Biochemist: The target is an ACT domain-containing protein from Euryarchaeota, possibly just one domain of it: MKHLKILSVFIENKPKRLSKIIEELSKEGLFISGLAIADAGDFGIVRLILNDVKKGASILSKHEMIANIQDVVGVNVNNATISEIAKILGENNVNIEDALGFGFIDNEKILVLKVDNIELANKVLSKEGFKIY

The starting binder is a nanobody: QVQLVESGGGLVQAGGSLRLSCAASGITISDLIMGWYRQAPGKERELVAGILVAENVLYYADSVKGRFTISRDNAKNTVYLQMNSLKPEDTAVYYCAAFDMSSSREKYWGQGTQVTVSS

The predicted pose of the binder on its target:
Amino acid sequence: MKHLKILSVFIENKPKRLSKIIEELSKEGLFISGLAIADAGDFGIVRLILNDVKKGASILSKHEMIANIQDVVGVNVNNATISEIAKILGENNVNIEDALGFGFIDNEKILVLKVDNIELANKVLSKEGFKIY
Amino acid sequence: QVQLVESGGGLVQAGGSLRLSCAASGITISDLIMGWYRQAPGKERELVAGILVAENVLYYADSVKGRFTISRDNAKNTVYLQMNSLKPEDTAVYYCAAFDMSSSREKYWGQGTQVTVSS
């Protein structure tokens, strides 16, 4: 029912595009606790962990940037390895569609994953003793 | 073999509309980033619209925002560019491109389709 949400923004790879996104979000009091970039040369997909993704999307829309709010898995990795997480998900037939990177929530390091079945992923990881966000 | 085939280009008067299609074969677009580029004579090729197909994350260059719309039909393995309110400065060869961001990082290009906007 409650899923971690992130903001995904498609940007052109030109000087100052990323810094403008960060600047505009910060001006409105948003805290960016995680950032990942998937680069394709002429453009990239920027993924942001924010304290308020709806406000973030609204701010970017005012600057004519299209951003998607996406449901993801956030799992604590302070005392767990990526290989342990991947093994458990694979054994339970959860496909990891994308590894979006690392971030922080409440000073805890998290791994952010896009999966084909978020409810099942969160359930099996929680059952195995991982902290889910 | 991967092929991207553009269609829908042509001559149109300013203010008119065109719809470009890019049919892909040999690769499934649902996991790709698809883009429309254009190149006017004597200019560098520029990205005008893009889509991360799986997540429906869209991009438009400032020069085309509000006039162009990128979309796709996964069942037909096809990406579209609806171009409205066309201007003479939109005149260019339009290219479809596909980007596989896996470890291979492969890029595929179509042959291009000419769009000419008369005043």

Structural biologist: All the structures here are computed rather than measured, as is every verdict on whether a change helps, harms or preserves binding.

Biochemist: Numbering the nanobody sequentially, what comes of changing its Ile33 to Pro in CDR1 and Leu52 to Ile in CDR2?

Structural biologist: Neither has known contacts, since the starting design has no reliable placement on the target. Predicted affinity falls. The variant cannot be placed either, so contacts offer no explanation.

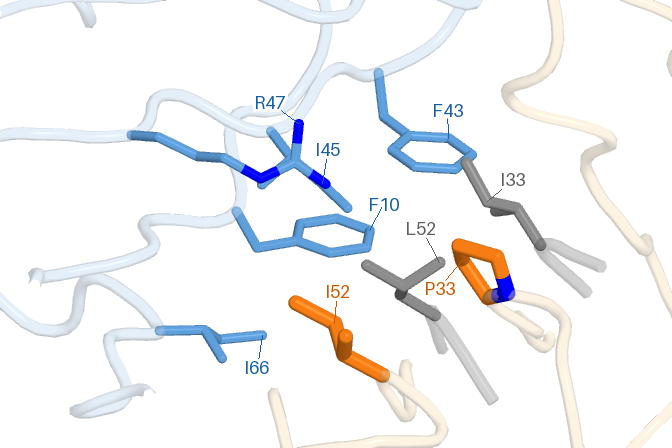
Binder changes Ile33 to Pro and Leu52 to Ile near target Phe10, Phe43 and Ile45, with old side chains gray, new ones orange and target residues blue. Only one of the repeated predictions is pictured each time, with dashes for its possible hydrogen bonds; only those that persist from model to model count as bonds in the text.

Biochemist: What about Ile33 to Arg with Val57 to Ile, in CDR2?

Structural biologist: This is expected to be a weaker binder than the starting design. Its position stays uncertain, and I cannot separate the added charge from the larger side chain at 57.

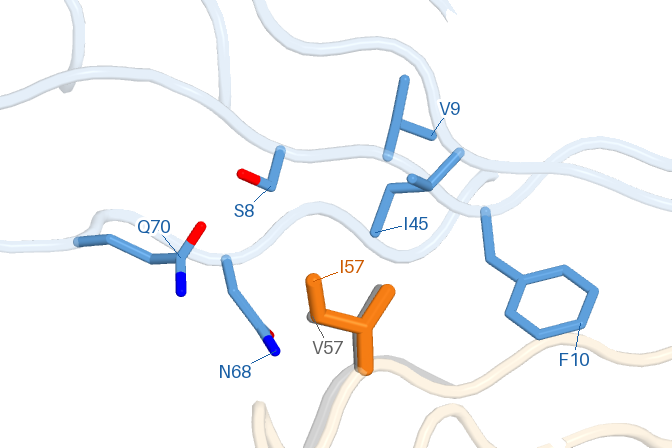
Val57 to Ile, with target Ser8, Phe10 and Asn68.

Biochemist: And Ile33 to Asp, together with Asn56 to Arg in CDR2?

Structural biologist: Computed binding goes down, again without a dependable pose. Losing a hydrophobic side chain at 33 may matter, but it never happens alone.

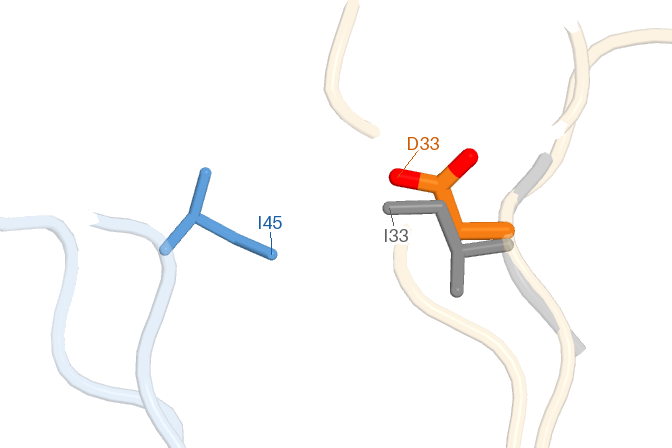
Ile33 to Asp beside target Ile45, with the old binder laid onto the new pose.

Biochemist: Suppose both changes are in CDR2, Leu52 to Ile and Leu58 to Lys?

Structural biologist: The pair is predicted to be deleterious. One moves a branch closer to the backbone and the other adds a charge, but no trustworthy interface shows which matters.

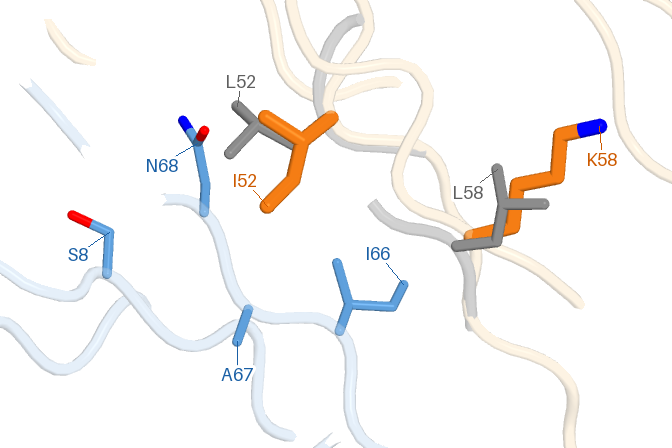
Leu52 to Ile and Leu58 to Lys near target Ser8, Ile66 and Asn68, with the old binder laid onto the new pose.

Biochemist: How does Tyr59 to Arg, also in CDR2, do alone?

Structural biologist: Predicted affinity falls, so the starting design remains the best design so far. The placement is still unresolved, though this single change suggests that an aromatic ring suits 59 better than a flexible, positive side chain.

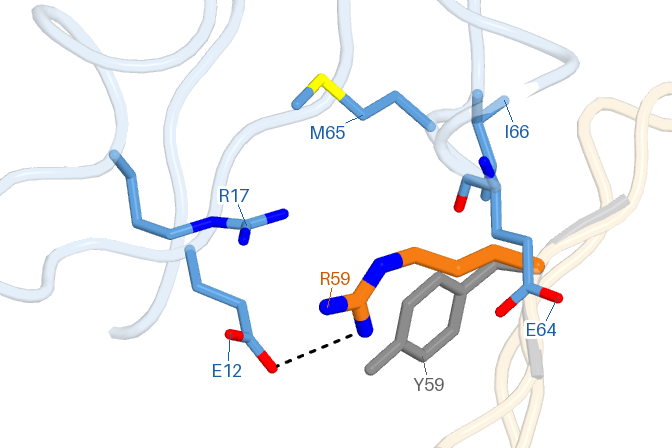
Tyr59 to Arg, with target Glu12, Arg17 and Glu64.

Biochemist: What happens with Met101 to Leu, in CDR3?

Structural biologist: Met101 likewise has no contacts I can trust. The variant is expected to be a stronger binder and becomes the best design so far. It settles into a credible pose, with Leu101 just grazing target Ala38, Asp39, Ala40 and Ile45. Such light contact hardly explains the gain; perhaps the less flexible leucine helps CDR3 hold a suitable shape.

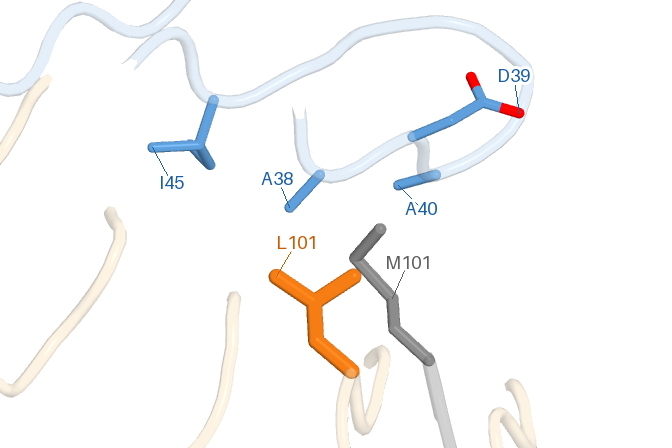
Met101 to Leu, with target Ala38, Asp39, Ala40 and Ile45.

Biochemist: With Leu101 kept, what about Ile33 to Leu and Leu52 to Met?

Structural biologist: Binder Ile33 rests against target Phe10, Phe43 and Ile45, and binder Leu52 against Ile45. Computed binding goes down, and the pose becomes uncertain. Both replacements are hydrophobic, so this patch seems to care about shape as well as greasiness.

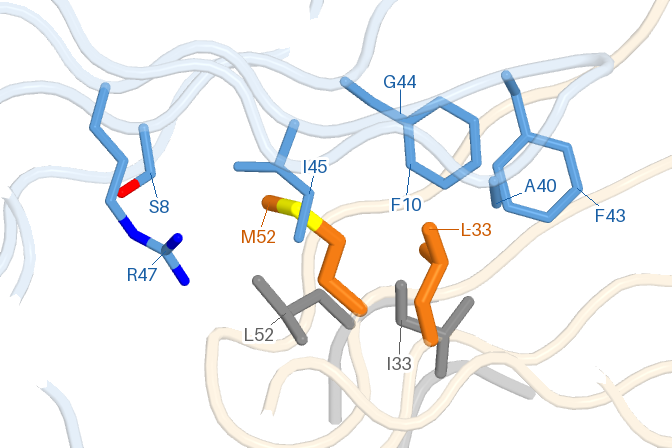
Ile33 to Leu and Leu52 to Met, with target Phe10, Phe43 and Ile45.

Biochemist: And Ile33 to Gly with Leu52 to Ala?

Structural biologist: These replace the same two residues on the target's hydrophobic patch. Predicted affinity falls sharply, and no reliable pose remains. Stripping away so much side chain probably leaves the patch poorly covered, and glycine may also loosen CDR1.

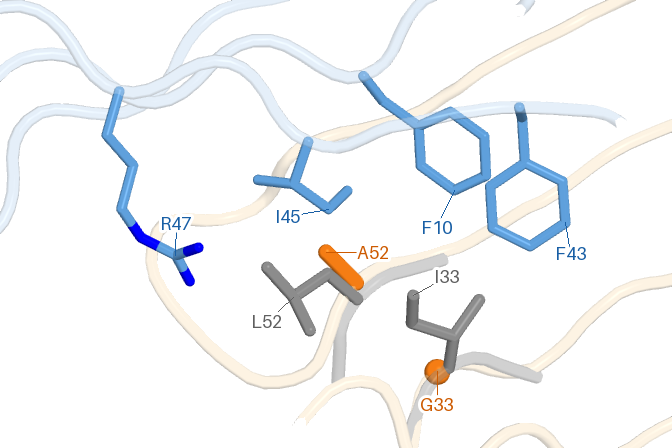
Ile33 to Gly and Leu52 to Ala, laid onto the earlier pose near target Phe10, Phe43 and Ile45.

Biochemist: What of Leu58 to Phe, plus Lys107 to Glu in CDR3?

Structural biologist: Binder Leu58 leans on target Ile66, while binder Lys107 forms a salt bridge with target Asp42. The variant is expected to be a much weaker binder, with no convincing placement. A glutamate would likely repel Asp42, although the bulkier ring at 58 could share the blame.

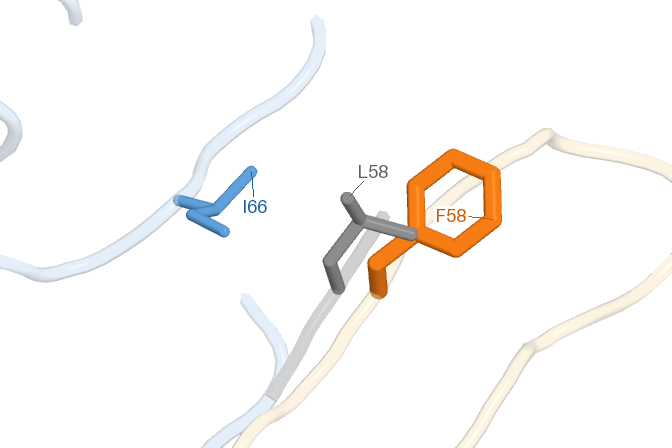
Leu58 to Phe, with target Ile66.

Biochemist: How about Val57 to Leu and Leu58 to Ile?

Structural biologist: Binder Val57 lies on the target's Ser8, Val9, Phe10 and Asn68, and Leu58 on its Ile66. Predicted affinity rises, making this the best design so far. Leu57 covers Ser8, Phe10 and Asn68, while Ile58 only brushes Phe10 and Ile66. Elsewhere, binder Tyr59 gains packing against target Ile11 and Phe43, and binder Arg105 gains a salt bridge to target Asp39, though binder Glu55 loses its packing against target Gln70. The pair may let the whole binding face seat better.

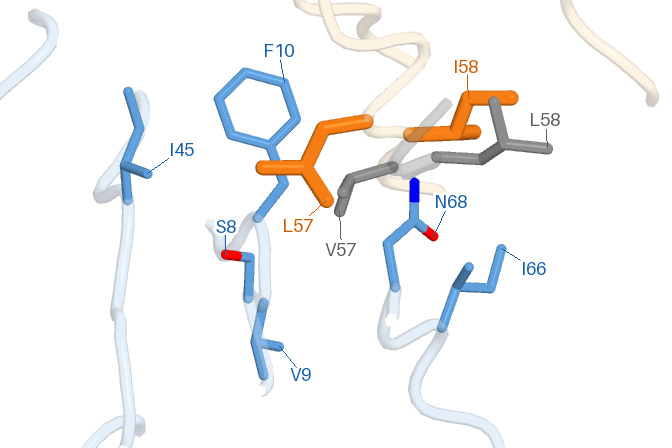
Val57 to Leu and Leu58 to Ile, with target Ser8, Phe10, Ile66 and Asn68.

Biochemist: Carrying those forward, what do Glu55 to Ser in CDR2 and Arg105 to Phe in CDR3 do?

Structural biologist: Binder Glu55 makes a salt bridge with target Arg47, hydrogen bonds to Gln70 and lies against Lys114. Binder Arg105 pairs with target Asp39. Computed binding goes down steeply, and the nanobody loses its defined position. Neither replacement is charged, so giving up both salt bridges is the likely cause.

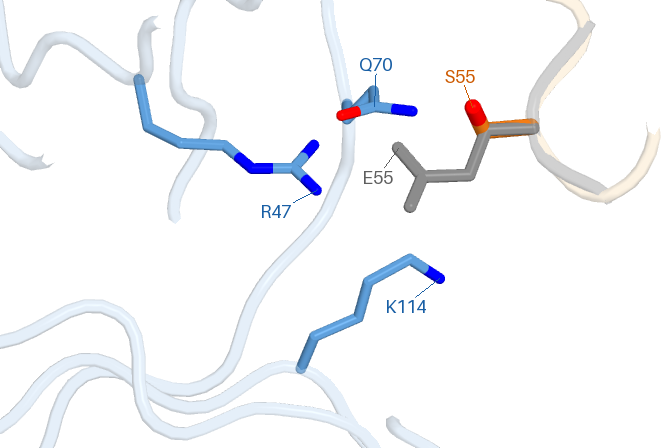
Glu55 to Ser, laid onto the earlier pose near target Arg47, Gln70 and Lys114.

Biochemist: What if the changes are Glu55 to Val and Leu57 to Phe?

Structural biologist: Glu55 has those same polar partners, and Leu57 sits on target Ser8, Phe10 and Asn68. The combination is predicted to be strongly deleterious, leaving no dependable pose. Valine cannot pair with target Arg47, and phenylalanine may crowd the strand surface; either could be responsible.

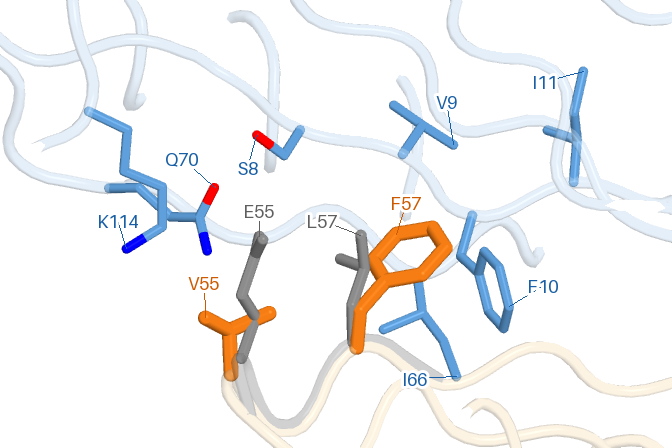
Glu55 to Val and Leu57 to Phe, laid onto the earlier pose near target Ser8, Phe10, Gln70 and Lys114.

Biochemist: And Ile33 to Val with Tyr59 to Trp?

Structural biologist: Binder Ile33 now touches target Phe10 and Phe43. Binder Tyr59 spans target Phe10, Ile11, Glu12 and Phe43, hydrogen bonding to Glu12. This variant is expected to be a stronger binder and takes over as the best design so far. Val33 and Trp59 keep the same packing partners, although the hydrogen bond disappears and binder Asp62 comes near the similarly charged target Glu64. The broader ring may cover the surface well enough to offset those costs, while valine preserves isoleucine's branching next to the backbone. Neither change can take sole credit.

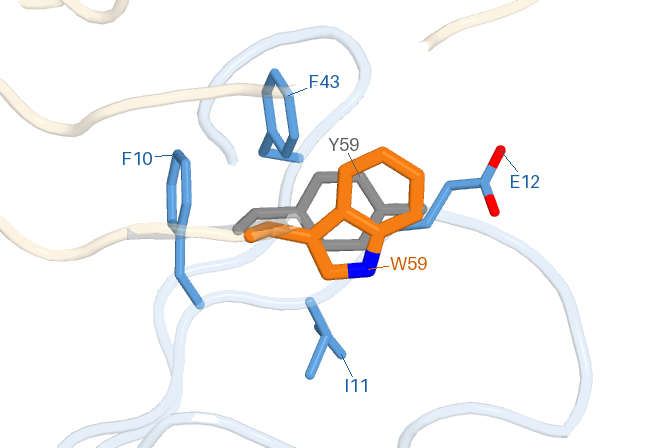
Tyr59 to Trp, with target Phe10, Ile11, Glu12 and Phe43.

Biochemist: On that background, what about Ala54 to Ser in CDR2 and Phe99 to Tyr in CDR3?

Structural biologist: Binder Ala54 has no consistent contact, and Phe99 rests on the target's Ala40 and Gly41. Computed binding goes up, so both changes join the best design so far. Tyr99 touches the same residues and Ser54 still has no regular partner, so the contacts do not account for the gain. The added hydroxyls might suit partly exposed positions.

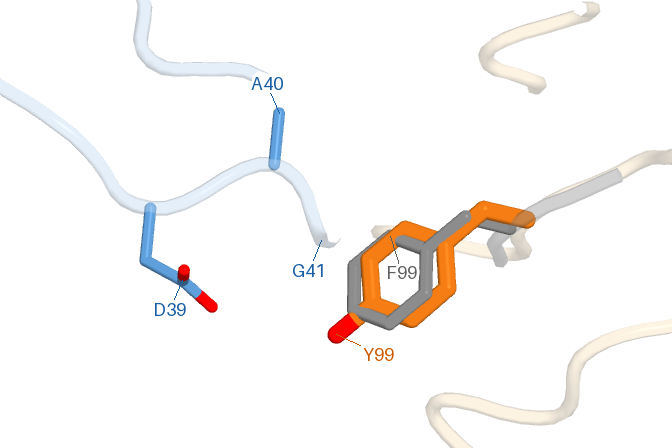
Phe99 to Tyr, with target Asp39, Ala40 and Gly41.

Biochemist: How do Val33 to Leu and Glu55 to Ile fare?

Structural biologist: Binder Val33 meets target Phe10 and Phe43, and Glu55 still engages target Arg47, Gln70 and Lys114. Predicted affinity falls a long way. The pose shifts, with Leu33 on Phe43 and Ile45, and Ile55 touching Gln70 and making a backbone hydrogen bond with target Asn68. Binder Asp31 finds a salt bridge to target Lys114 but also nears target Glu97. Meanwhile binder Leu52, Ile58 and Trp59 lose target Phe10, Ile66 and Ile11, respectively. The new contacts apparently cannot replace that packing and the Arg47 salt bridge.

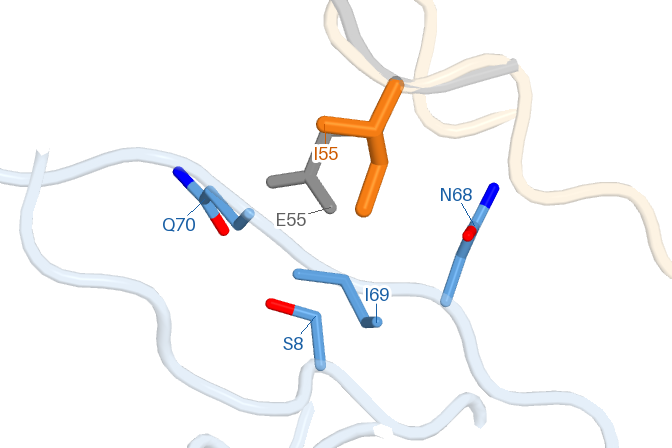
Glu55 to Ile near target Ser8, Asn68 and Gln70, with the old binder laid onto the new pose.

Biochemist: What about Tyr99 to Glu with Lys107 to Asp?

Structural biologist: Binder Tyr99 covers target Ala40 and Gly41, and Lys107 pairs with target Asp42. A much weaker binder is expected. Glu99 hydrogen bonds to the Gly41 backbone, but the ring's packing is gone and Asp107 has no lasting partner. Two more negative charges probably sit badly beside the target's acidic Asp39 and Asp42.

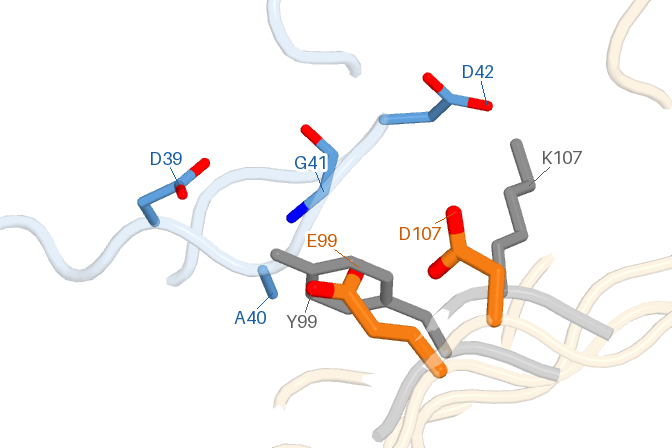
Tyr99 to Glu and Lys107 to Asp, with target Asp39, Ala40, Gly41 and Asp42.

Biochemist: Which design comes out best overall?

Structural biologist: The one carrying Ile33 to Val, Ala54 to Ser, Val57 to Leu, Leu58 to Ile, Tyr59 to Trp, Phe99 to Tyr and Met101 to Leu. It has a well-defined modelled interface and far higher predicted affinity than the start: QVQLVESGGGLVQAGGSLRLSCAASGITISDLVMGWYRQAPGKERELVAGILVSENLIWYADSVKGRFTISRDNAKNTVYLQMNSLKPEDTAVYYCAAYDLSSSREKYWGQGTQVTVSS

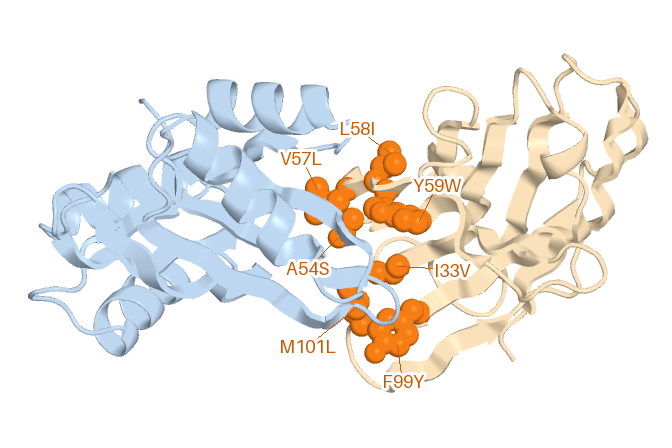
The final complex, with the target pale blue, the binder pale orange and side chains that differ from the start as orange spheres.

Biochemist: So what does this target want from a binder?

Structural biologist: The predictions favor closely fitted hydrophobic side chains over target Phe10, Phe43 and Ile45. On the binder, that means a compact, branched Val33, Leu52 and a broad aromatic such as Trp59, supported by framework Leu47. Binder Leu57 extends the packing toward target Ser8 and Asn68, while Ile58 and framework Tyr60 meet target Ile66. At target Ala40, they favor a ring at binder position 99 and leucine over methionine at 101.

Around that packing, they favor complementary charges: binder Glu55 for target Arg47, and binder Arg105 and Lys107 for target Asp39 and Asp42. Framework Tyr37 adds a hydrogen bond to Asp42.

They disfavor removing the acid at binder position 55, putting acids at 99 or 107, arginine at 59, phenylalanine at 57 or 58, and leucine or glycine at 33. No variant replacing Leu52 improves predicted binding either. Most of these changes come in pairs, so the overall pattern is firmer than the verdict on any one residue.